# Mutating a minibinder against an RNase H domain

The target, an RNase H type-1 domain-containing protein from Nitrososphaeria: MRKIHIAIDVDGSPSGYISWHNHFQNKSKIRTLKPYKKNERYGVQRMEMLAIYFAISDNLKIFKTKLKKRGKRKIIVIRSDSKSTIEQLNKRSKVKDEIIKRVYNSIIRIIEKISCTLVFDYLRRTNNRAGKILEIIRKENRYGYHFPHVKNTTD

The starting minibinder, 64 residues long: MSELIKILLDNGEMVEFLYDAARGDKEEFKEYIKKVLEIYDVDVGKISEEDLEKIVDEVKKRIQ

Backbone model:
Amino acid sequence: MRKIHIAIDVDGSPSGYISWHNHFQNKSKIRTLKPYKKNERYGVQRMEMLAIYFAISDNLKIFKTKLKKRGKRKIIVIRSDSKSTIEQLNKRSKVKDEIIKRVYNSIIRIIEKISCTLVFDYLRRTNNRAGKILEIIRKENRYGYHFPHVKNTTD
Amino acid sequence: MSELIKILLDNGEMVEFLYDAARGDKEEFKEYIKKVLEIYDVDVGKISEEDLEKIVDEVKKRIQ
């Protein structure tokens, strides 16, 4: 029976934030990237694919570390709530946007050079840990403050 | 040196994205460059800071 060793959730925002959450290490990261213009046709999809690229590149040591048992490959699943991105990476949909295609090709080149088996799965938004991290940041930016002070509520 | 620059230029489209993603932060761009090189099994720990600066400067010139 094949066992998934590591699961990583990803999310991307047209406002320029991308995130990943590594469930194996219980670690997360947020990167602030240059945003695409408002209403840019493929802005969301570009950020979703970039989130996957950074999930791999930021965890590269894990992707390159081999299992000690010969002939066995580490199985890593990357999960996204972008169905189109997942379908493209699983070669069930064509990449139309030239910018997405460049990132897609970079991911494919990485897959060819790593020693793990990489799986791409759809994850509903309600279950996406990386998406919840970005929702917190969106609320903080919209209201202009970080995490409320609990102590003041007991006065 | 020329081999490292060749790797980065062979990945020029992604390097250009990473340059834009760094938003003018030179230290962040250097980290992105090192990550690209690591994908190609380059031991980035053996690259001197001086050589890394030269690589970054040359790549920046060639992408714009």
């Amino acid at each position: 029976m094949r066992k998934i060793h590591i699961a990583i959730d990803v999310d991307g925002s047209p406002s320029g934030y991308i995130s990943w959450h590594n469930h194996f290490q219980n670690k997360s990261k947020i990167r602030t990237l240059k945003p695409y213009k408002k209403n840019e046709r493929y802005g969301v999809q570009r950020m979703e694919m970039l989130a996957i690229y950074f999930a791999i590149s930021d965890n590269l040591k894990i992707f390159k570390t081999k299992l000690k048992k010969r002939g066995k490959r580490k199985i890593i699943v990357i999960r996204s709530d972008s169905k189109s991105t997942i379908e493209q990476l699983n070669k069930r949909s064509k990449v139309k946007d030239e910018i997405i295609k460049r990132v897609y090709n970079s991911i494919i080149r990485i897959i060819e050079k790593i020693s793990c088996t990489l799986v791409f799965d759809y994850l509903r938004r309600t279950n996406n840990r990386a998406g919840k991290i970005l929702e917190i940041i969106r609320k903080e930016n919209r209201y202009g403050y970080h995490f409320p002070h609990v102590k003041n509520t007991t006065d | 040196m020329s081999e490292l620059i060749k790797i980065l230029l062979d990945n020029g489209e992604m390097v250009e994205f990473l340059y834009d993603a760094a938003r003018g932060d030179k230290e962040e761009f250097k980290e992105y460059i090192k990550k690209v090189l690591e994908i190609y099994d380059v031991d980035v720990g053996k690259i001197s800071e001086e050589d890394l600066e030269k690589i970054v400067d040359e790549v920046k010139k060639r992408i714009q």

The target site has a hydrophobic center, including Tyr53, Phe54, Leu60, Ile99, Val103 and Ile110. Around it lie the basic Arg31, Lys34, Lys64, Arg102, Arg109 and Lys113. The binder meets it with two helices and their adjoining loops.

All structures and binding changes here are computed, not measured. Each candidate is made from, and compared with, the incumbent, the best design so far.

## The rim of the site

What does glutamine do in place of the binder's Arg23, a loop residue resting against target Lys34? It is predicted to be harmless, but brings no gain and is not kept. Glutamine also lies against Lys34, suggesting that charge matters little to this contact.

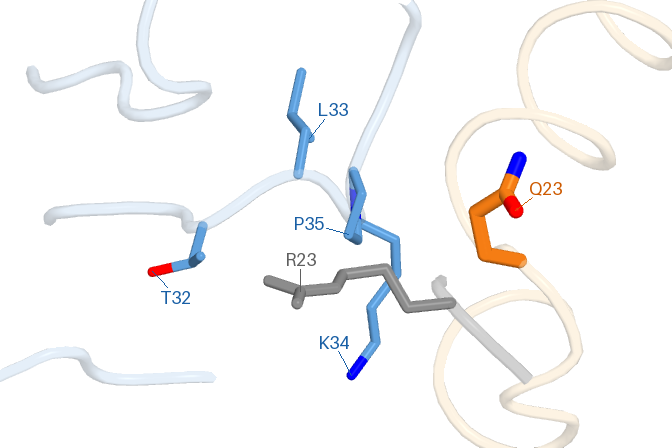
Glutamine (orange) in place of Arg23 (gray), with target Leu33, Lys34 and Pro35 (blue). These views use one predicted model apiece and draw its polar contacts as dashes; some don't hold up in repeat predictions, and the text doesn't count them.

How does glutamate fare in place of Asp10, which grazes target Arg109 from the first helix? Computed binding is about the same, and the incumbent stays. Glu10 finds no lasting partner. Elsewhere, binder Ala21 gains a backbone hydrogen bond with target Lys34 while packing against target Ser57 and Leu60 is lost, changes that may offset each other.

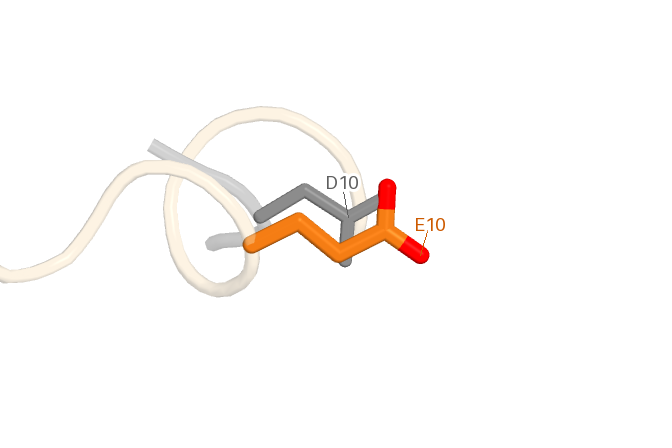
Glutamate in place of Asp10, with no target residue close enough to draw.

## Along the two helices

What about glutamine in place of Asn11 with leucine in place of Ile39? Asn11 hydrogen-bonds to target Arg109. Ile39, on the second helix, nestles against target Leu60, Ile110 and Lys113, and its backbone hydrogen-bonds to target Lys64. The pair is predicted to destabilize the complex. No reliable binding arrangement emerges, and this candidate cannot separate the two effects.

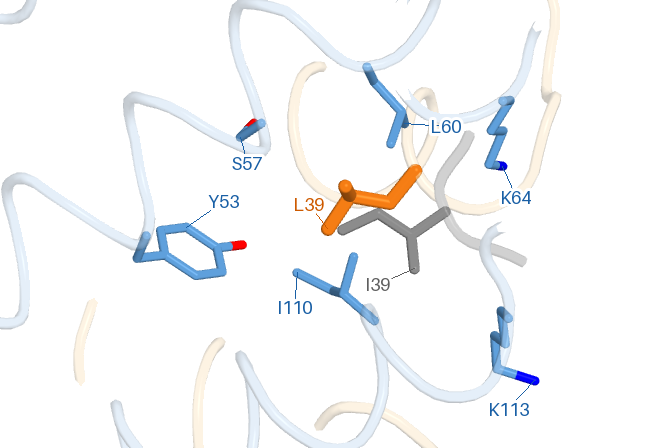
Leucine in place of Ile39, with target Leu60, Lys64, Ile110 and Lys113.

What follows from tyrosine in place of Asp20 with threonine in place of Arg23? Both original residues meet target Lys34, Asp20 only faintly. The combination is computed to be unfavorable. The binder's placement is too uncertain for contacts to explain why.

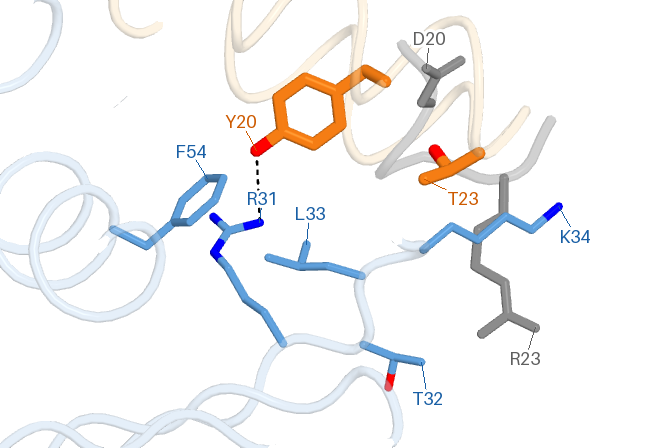
Tyrosine in place of Asp20 and threonine in place of Arg23, with target Leu33, Lys34 and Phe54.

And leucine in place of Ile39 alone, at the contact with target Leu60, Ile110 and Lys113? This mutation is predicted to be harmful by itself, leaving no dependable model of the complex. The two side chains are the same size but branch differently, so the patch probably selects for shape as well as hydrophobicity.

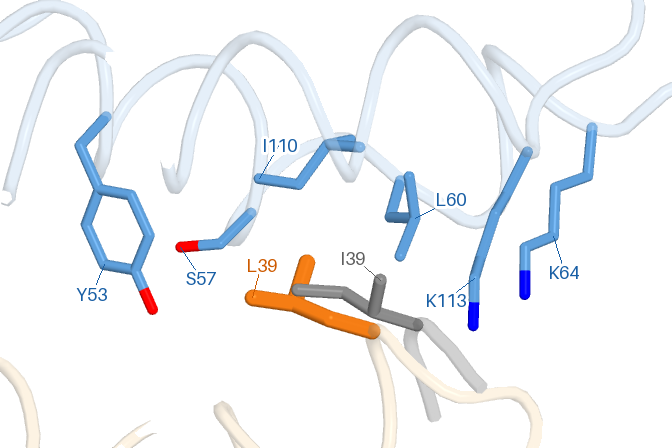
Leucine in place of Ile39, with target Tyr53, Leu60, Ile110 and Lys113.

What happens with leucine in place of Phe17 and glutamine in place of Asp41? Phe17, on the first helix, touches target Ile99, while the loop residue Asp41 forms a salt bridge with target Lys64. Together the mutations are predicted to destabilize the complex, and its geometry is unresolved. Glutamine cannot form that salt bridge, a plausible cost, though leucine may contribute too.

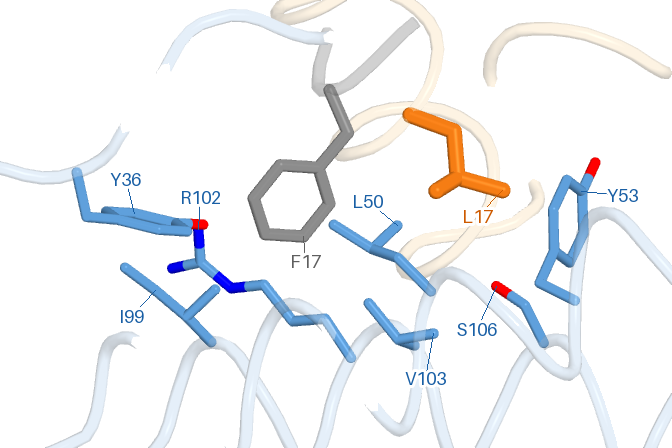
Leucine in place of Phe17, overlaid on the earlier pose, with target Leu50, Ile99 and Val103.

How does tyrosine do in place of Glu13, which leans on target Arg102 from the first helix? It is computed to be unfavorable. There are no trustworthy new contacts to read, but a bulky ring may be hard to accommodate here.

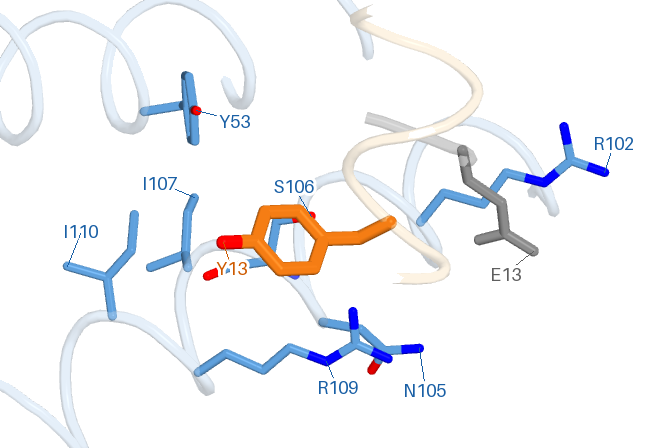
Tyrosine in place of Glu13, overlaid on the earlier pose, with target Arg102, Ser106 and Arg109.

What if the only mutation is tyrosine in place of Asp20, the first-helix residue brushing target Lys34? It is predicted to be harmful even without threonine at position 23. The binder cannot be placed with confidence; perhaps an acid near that lysine matters more than its light contact suggests.

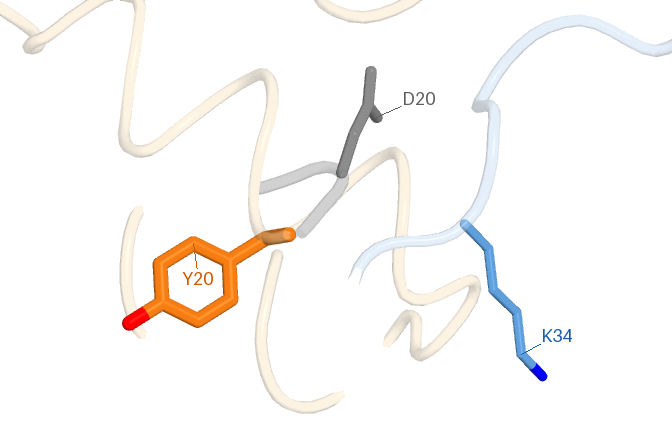
Tyrosine in place of Asp20, with target Lys34.

What comes of histidine in place of Tyr32 with glutamine in place of Glu38, both on the second helix? Tyr32 lies against target Phe54 and Arg31, hydrogen-bonding to the latter, and the backbone of Glu38 hydrogen-bonds to target Lys64. This candidate is computed to be unfavorable, with no clear binding mode. The smaller ring, the lost negative charge or both could be responsible.

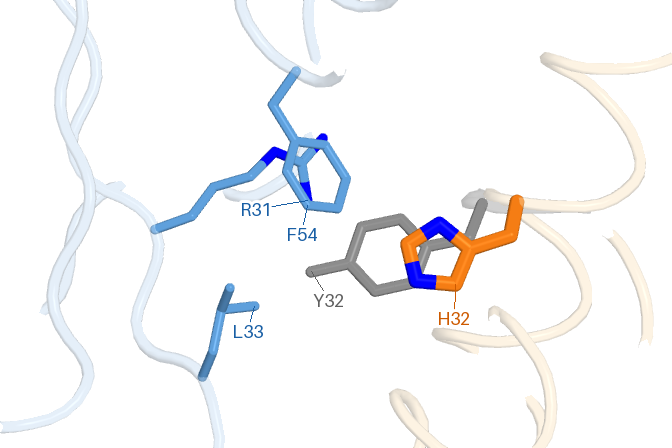
Histidine in place of Tyr32, with target Arg31, Leu33 and Phe54.

How about tryptophan in place of Glu13 and glutamine in place of Phe17, which touch target Arg102 and Ile99 respectively? The pair is predicted to destabilize the complex and yields no reliable interface. Bulk at position 13 may again be a problem, but glutamine's share is unknown.

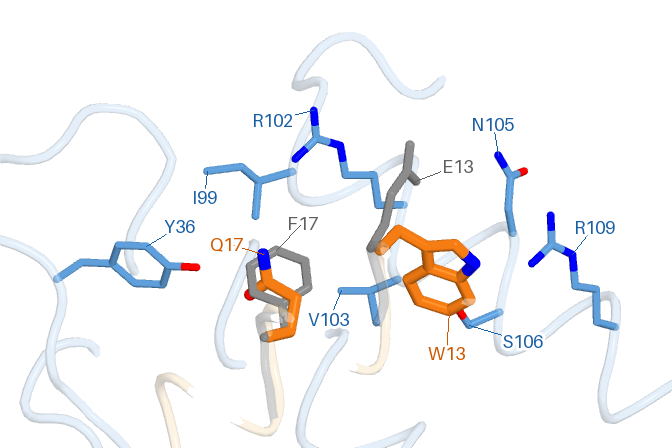
Tryptophan in place of Glu13 and glutamine in place of Phe17, overlaid on the earlier pose, with target Ile99 and Arg102.

What does tryptophan do in place of Asp20, at the glancing contact with target Lys34? It is predicted to be harmful, and the binder's position is uncertain. With both aromatics faring poorly, this spot seems to prefer a small or acidic residue.

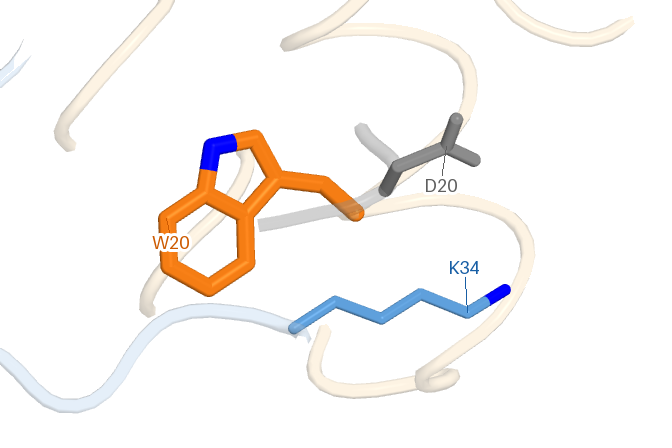
Tryptophan in place of Asp20, overlaid on the earlier pose, with target Lys34.

What if methionine in place of Glu28 accompanies leucine in place of Ile39? Glu28, on the second helix, skims target Arg31 and Thr32, while Ile39 covers target Leu60, Ile110 and Lys113. The combination is computed to be unfavorable and gives no settled structure. Leucine already carries a predicted cost alone, so methionine's own effect is unclear.

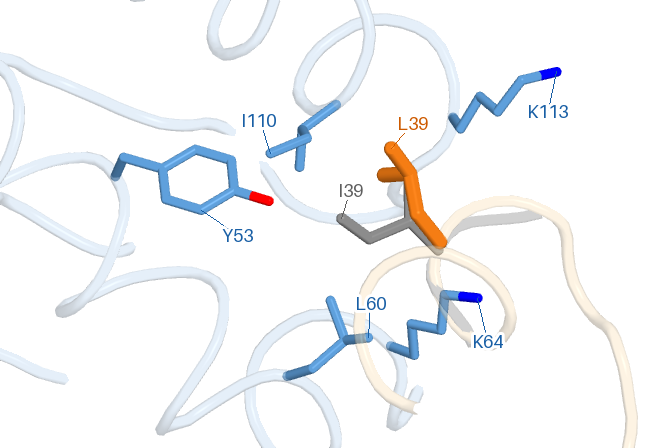
Leucine in place of Ile39, overlaid on the earlier pose, with target Leu60, Ile110 and Lys113.

## Around target Lys34 and Ile99

How does tryptophan fare in place of Arg23, the loop residue against target Lys34? It is predicted to stabilize the complex greatly, and this candidate becomes the incumbent. Trp23 spans target Lys34 and Pro35, whose hydrocarbon stem and ring probably suit a broad aromatic face. Binder Ala21 gains a backbone-to-backbone hydrogen bond with Lys34 and binder Tyr32 reaches target Leu33, although binder Leu18 loses contact with target Phe54.

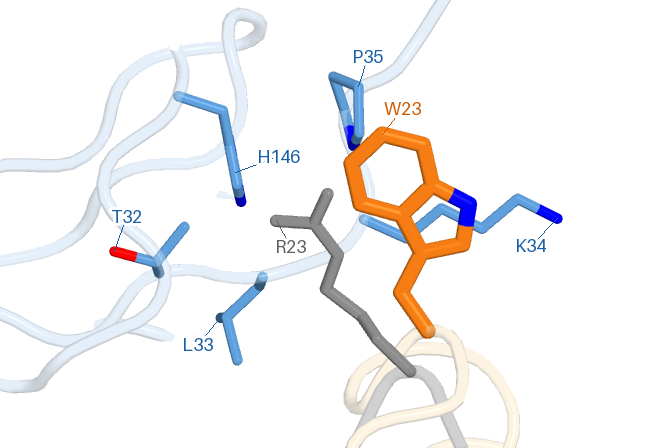
Tryptophan in place of Arg23, with target Leu33, Lys34 and Pro35.

What about histidine in place of Phe17, which in this incumbent touches target Leu50, Ile99 and Val103? The mutation is predicted to be helpful and is carried forward with Trp23. His17 retains only the Ile99 contact, so the contacts do not explain the gain.

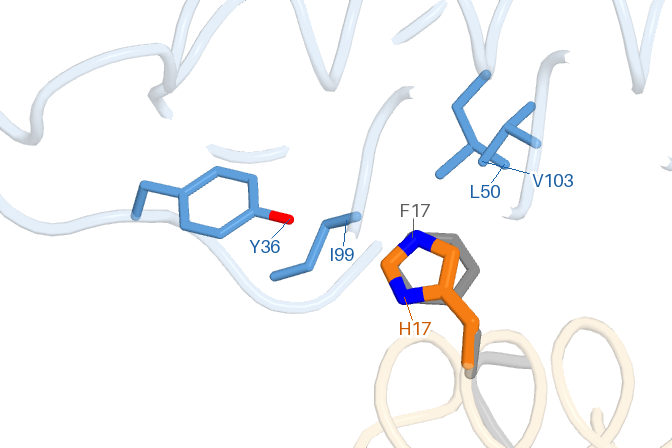
Histidine in place of Phe17, with target Leu50, Ile99 and Val103.

What happens with tyrosine in place of Glu28, which now forms a salt bridge with target Arg31? It is computed to be strongly unfavorable. The binder sits differently, with Tyr28 just brushing target Tyr145 and His146. Losing the salt bridge may remove a restraint on its orientation.

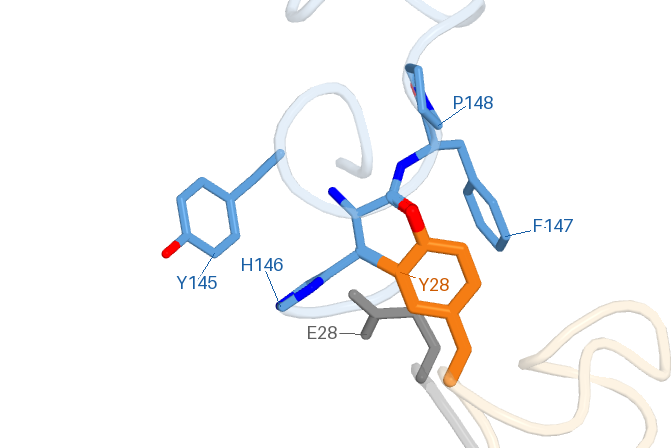
Tyrosine in place of Glu28, with the old binder overlaid on the new pose beside target Tyr145 and His146.

And tyrosine in place of Ala21, the first-helix residue whose backbone pairs with that of target Lys34? This is predicted to destabilize the complex severely. No dependable arrangement is found, but backbones this close probably leave little room for a ring.

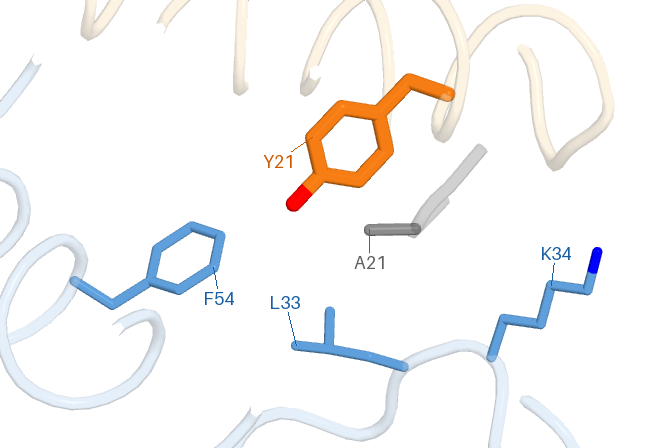
Tyrosine in place of Ala21, overlaid on the earlier pose, with target Leu33, Lys34 and Phe54.

What comes of proline in place of Glu13 and valine in place of His17, which rest on target Arg102 and Ile99 respectively? The pair is computed to be favorable, and both mutations are kept. Pro13 holds the Arg102 contact, while Val17 touches both Ile99 and Arg102. Compact nonpolar residues may fit this surface well, even though proline often strains a helix, but neither mutation can be credited alone.

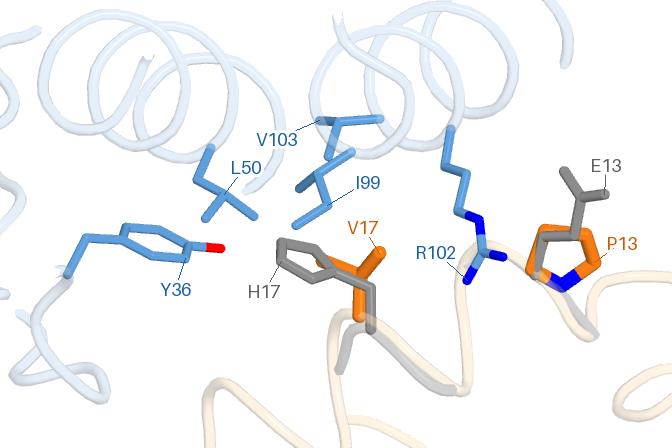
Proline in place of Glu13 and valine in place of His17, with target Ile99, Arg102 and Val103.

## The whole interface

The best design carries Pro13, Val17 and Trp23 and is predicted to bind far better than the start: MSELIKILLDNGPMVEVLYDAAWGDKEEFKEYIKKVLEIYDVDVGKISEEDLEKIVDEVKKRIQ

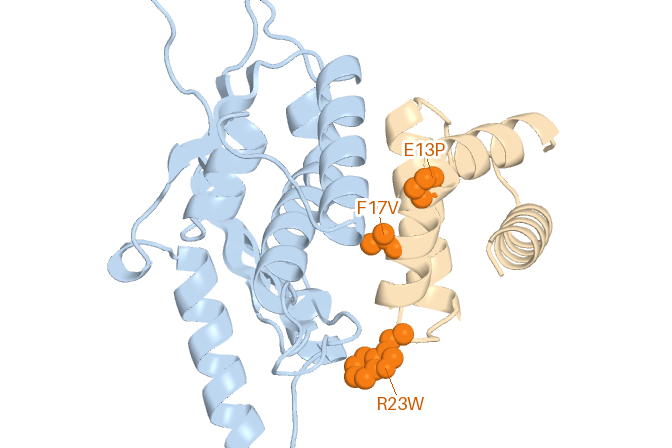
The final complex, with the target pale blue, the binder pale orange and the mutated side chains as orange spheres.

What does this target want from a binder? The predictions favor a hydrophobic core. Binder Met14, Leu18 and Tyr32 cover target Tyr53 and Phe54, though none is tested alone, and binder Ile39 meets target Leu60 and Ile110. They also favor a broad aromatic at binder position 23, compact residues at 13 and 17, and a small one at 21, where the backbones pair.

At the rim, the favored design mostly sets acids against the target's bases: binder Glu16 with Arg102, Asp20 with Lys34, Glu31 with Lys29 and Arg31, and Asp41 with Lys64. Binder Lys35 reverses the pattern by pairing with target Asp58.

The predictions argue against leucine at binder position 39 and against large aromatics at 13, 20, 21 and 28.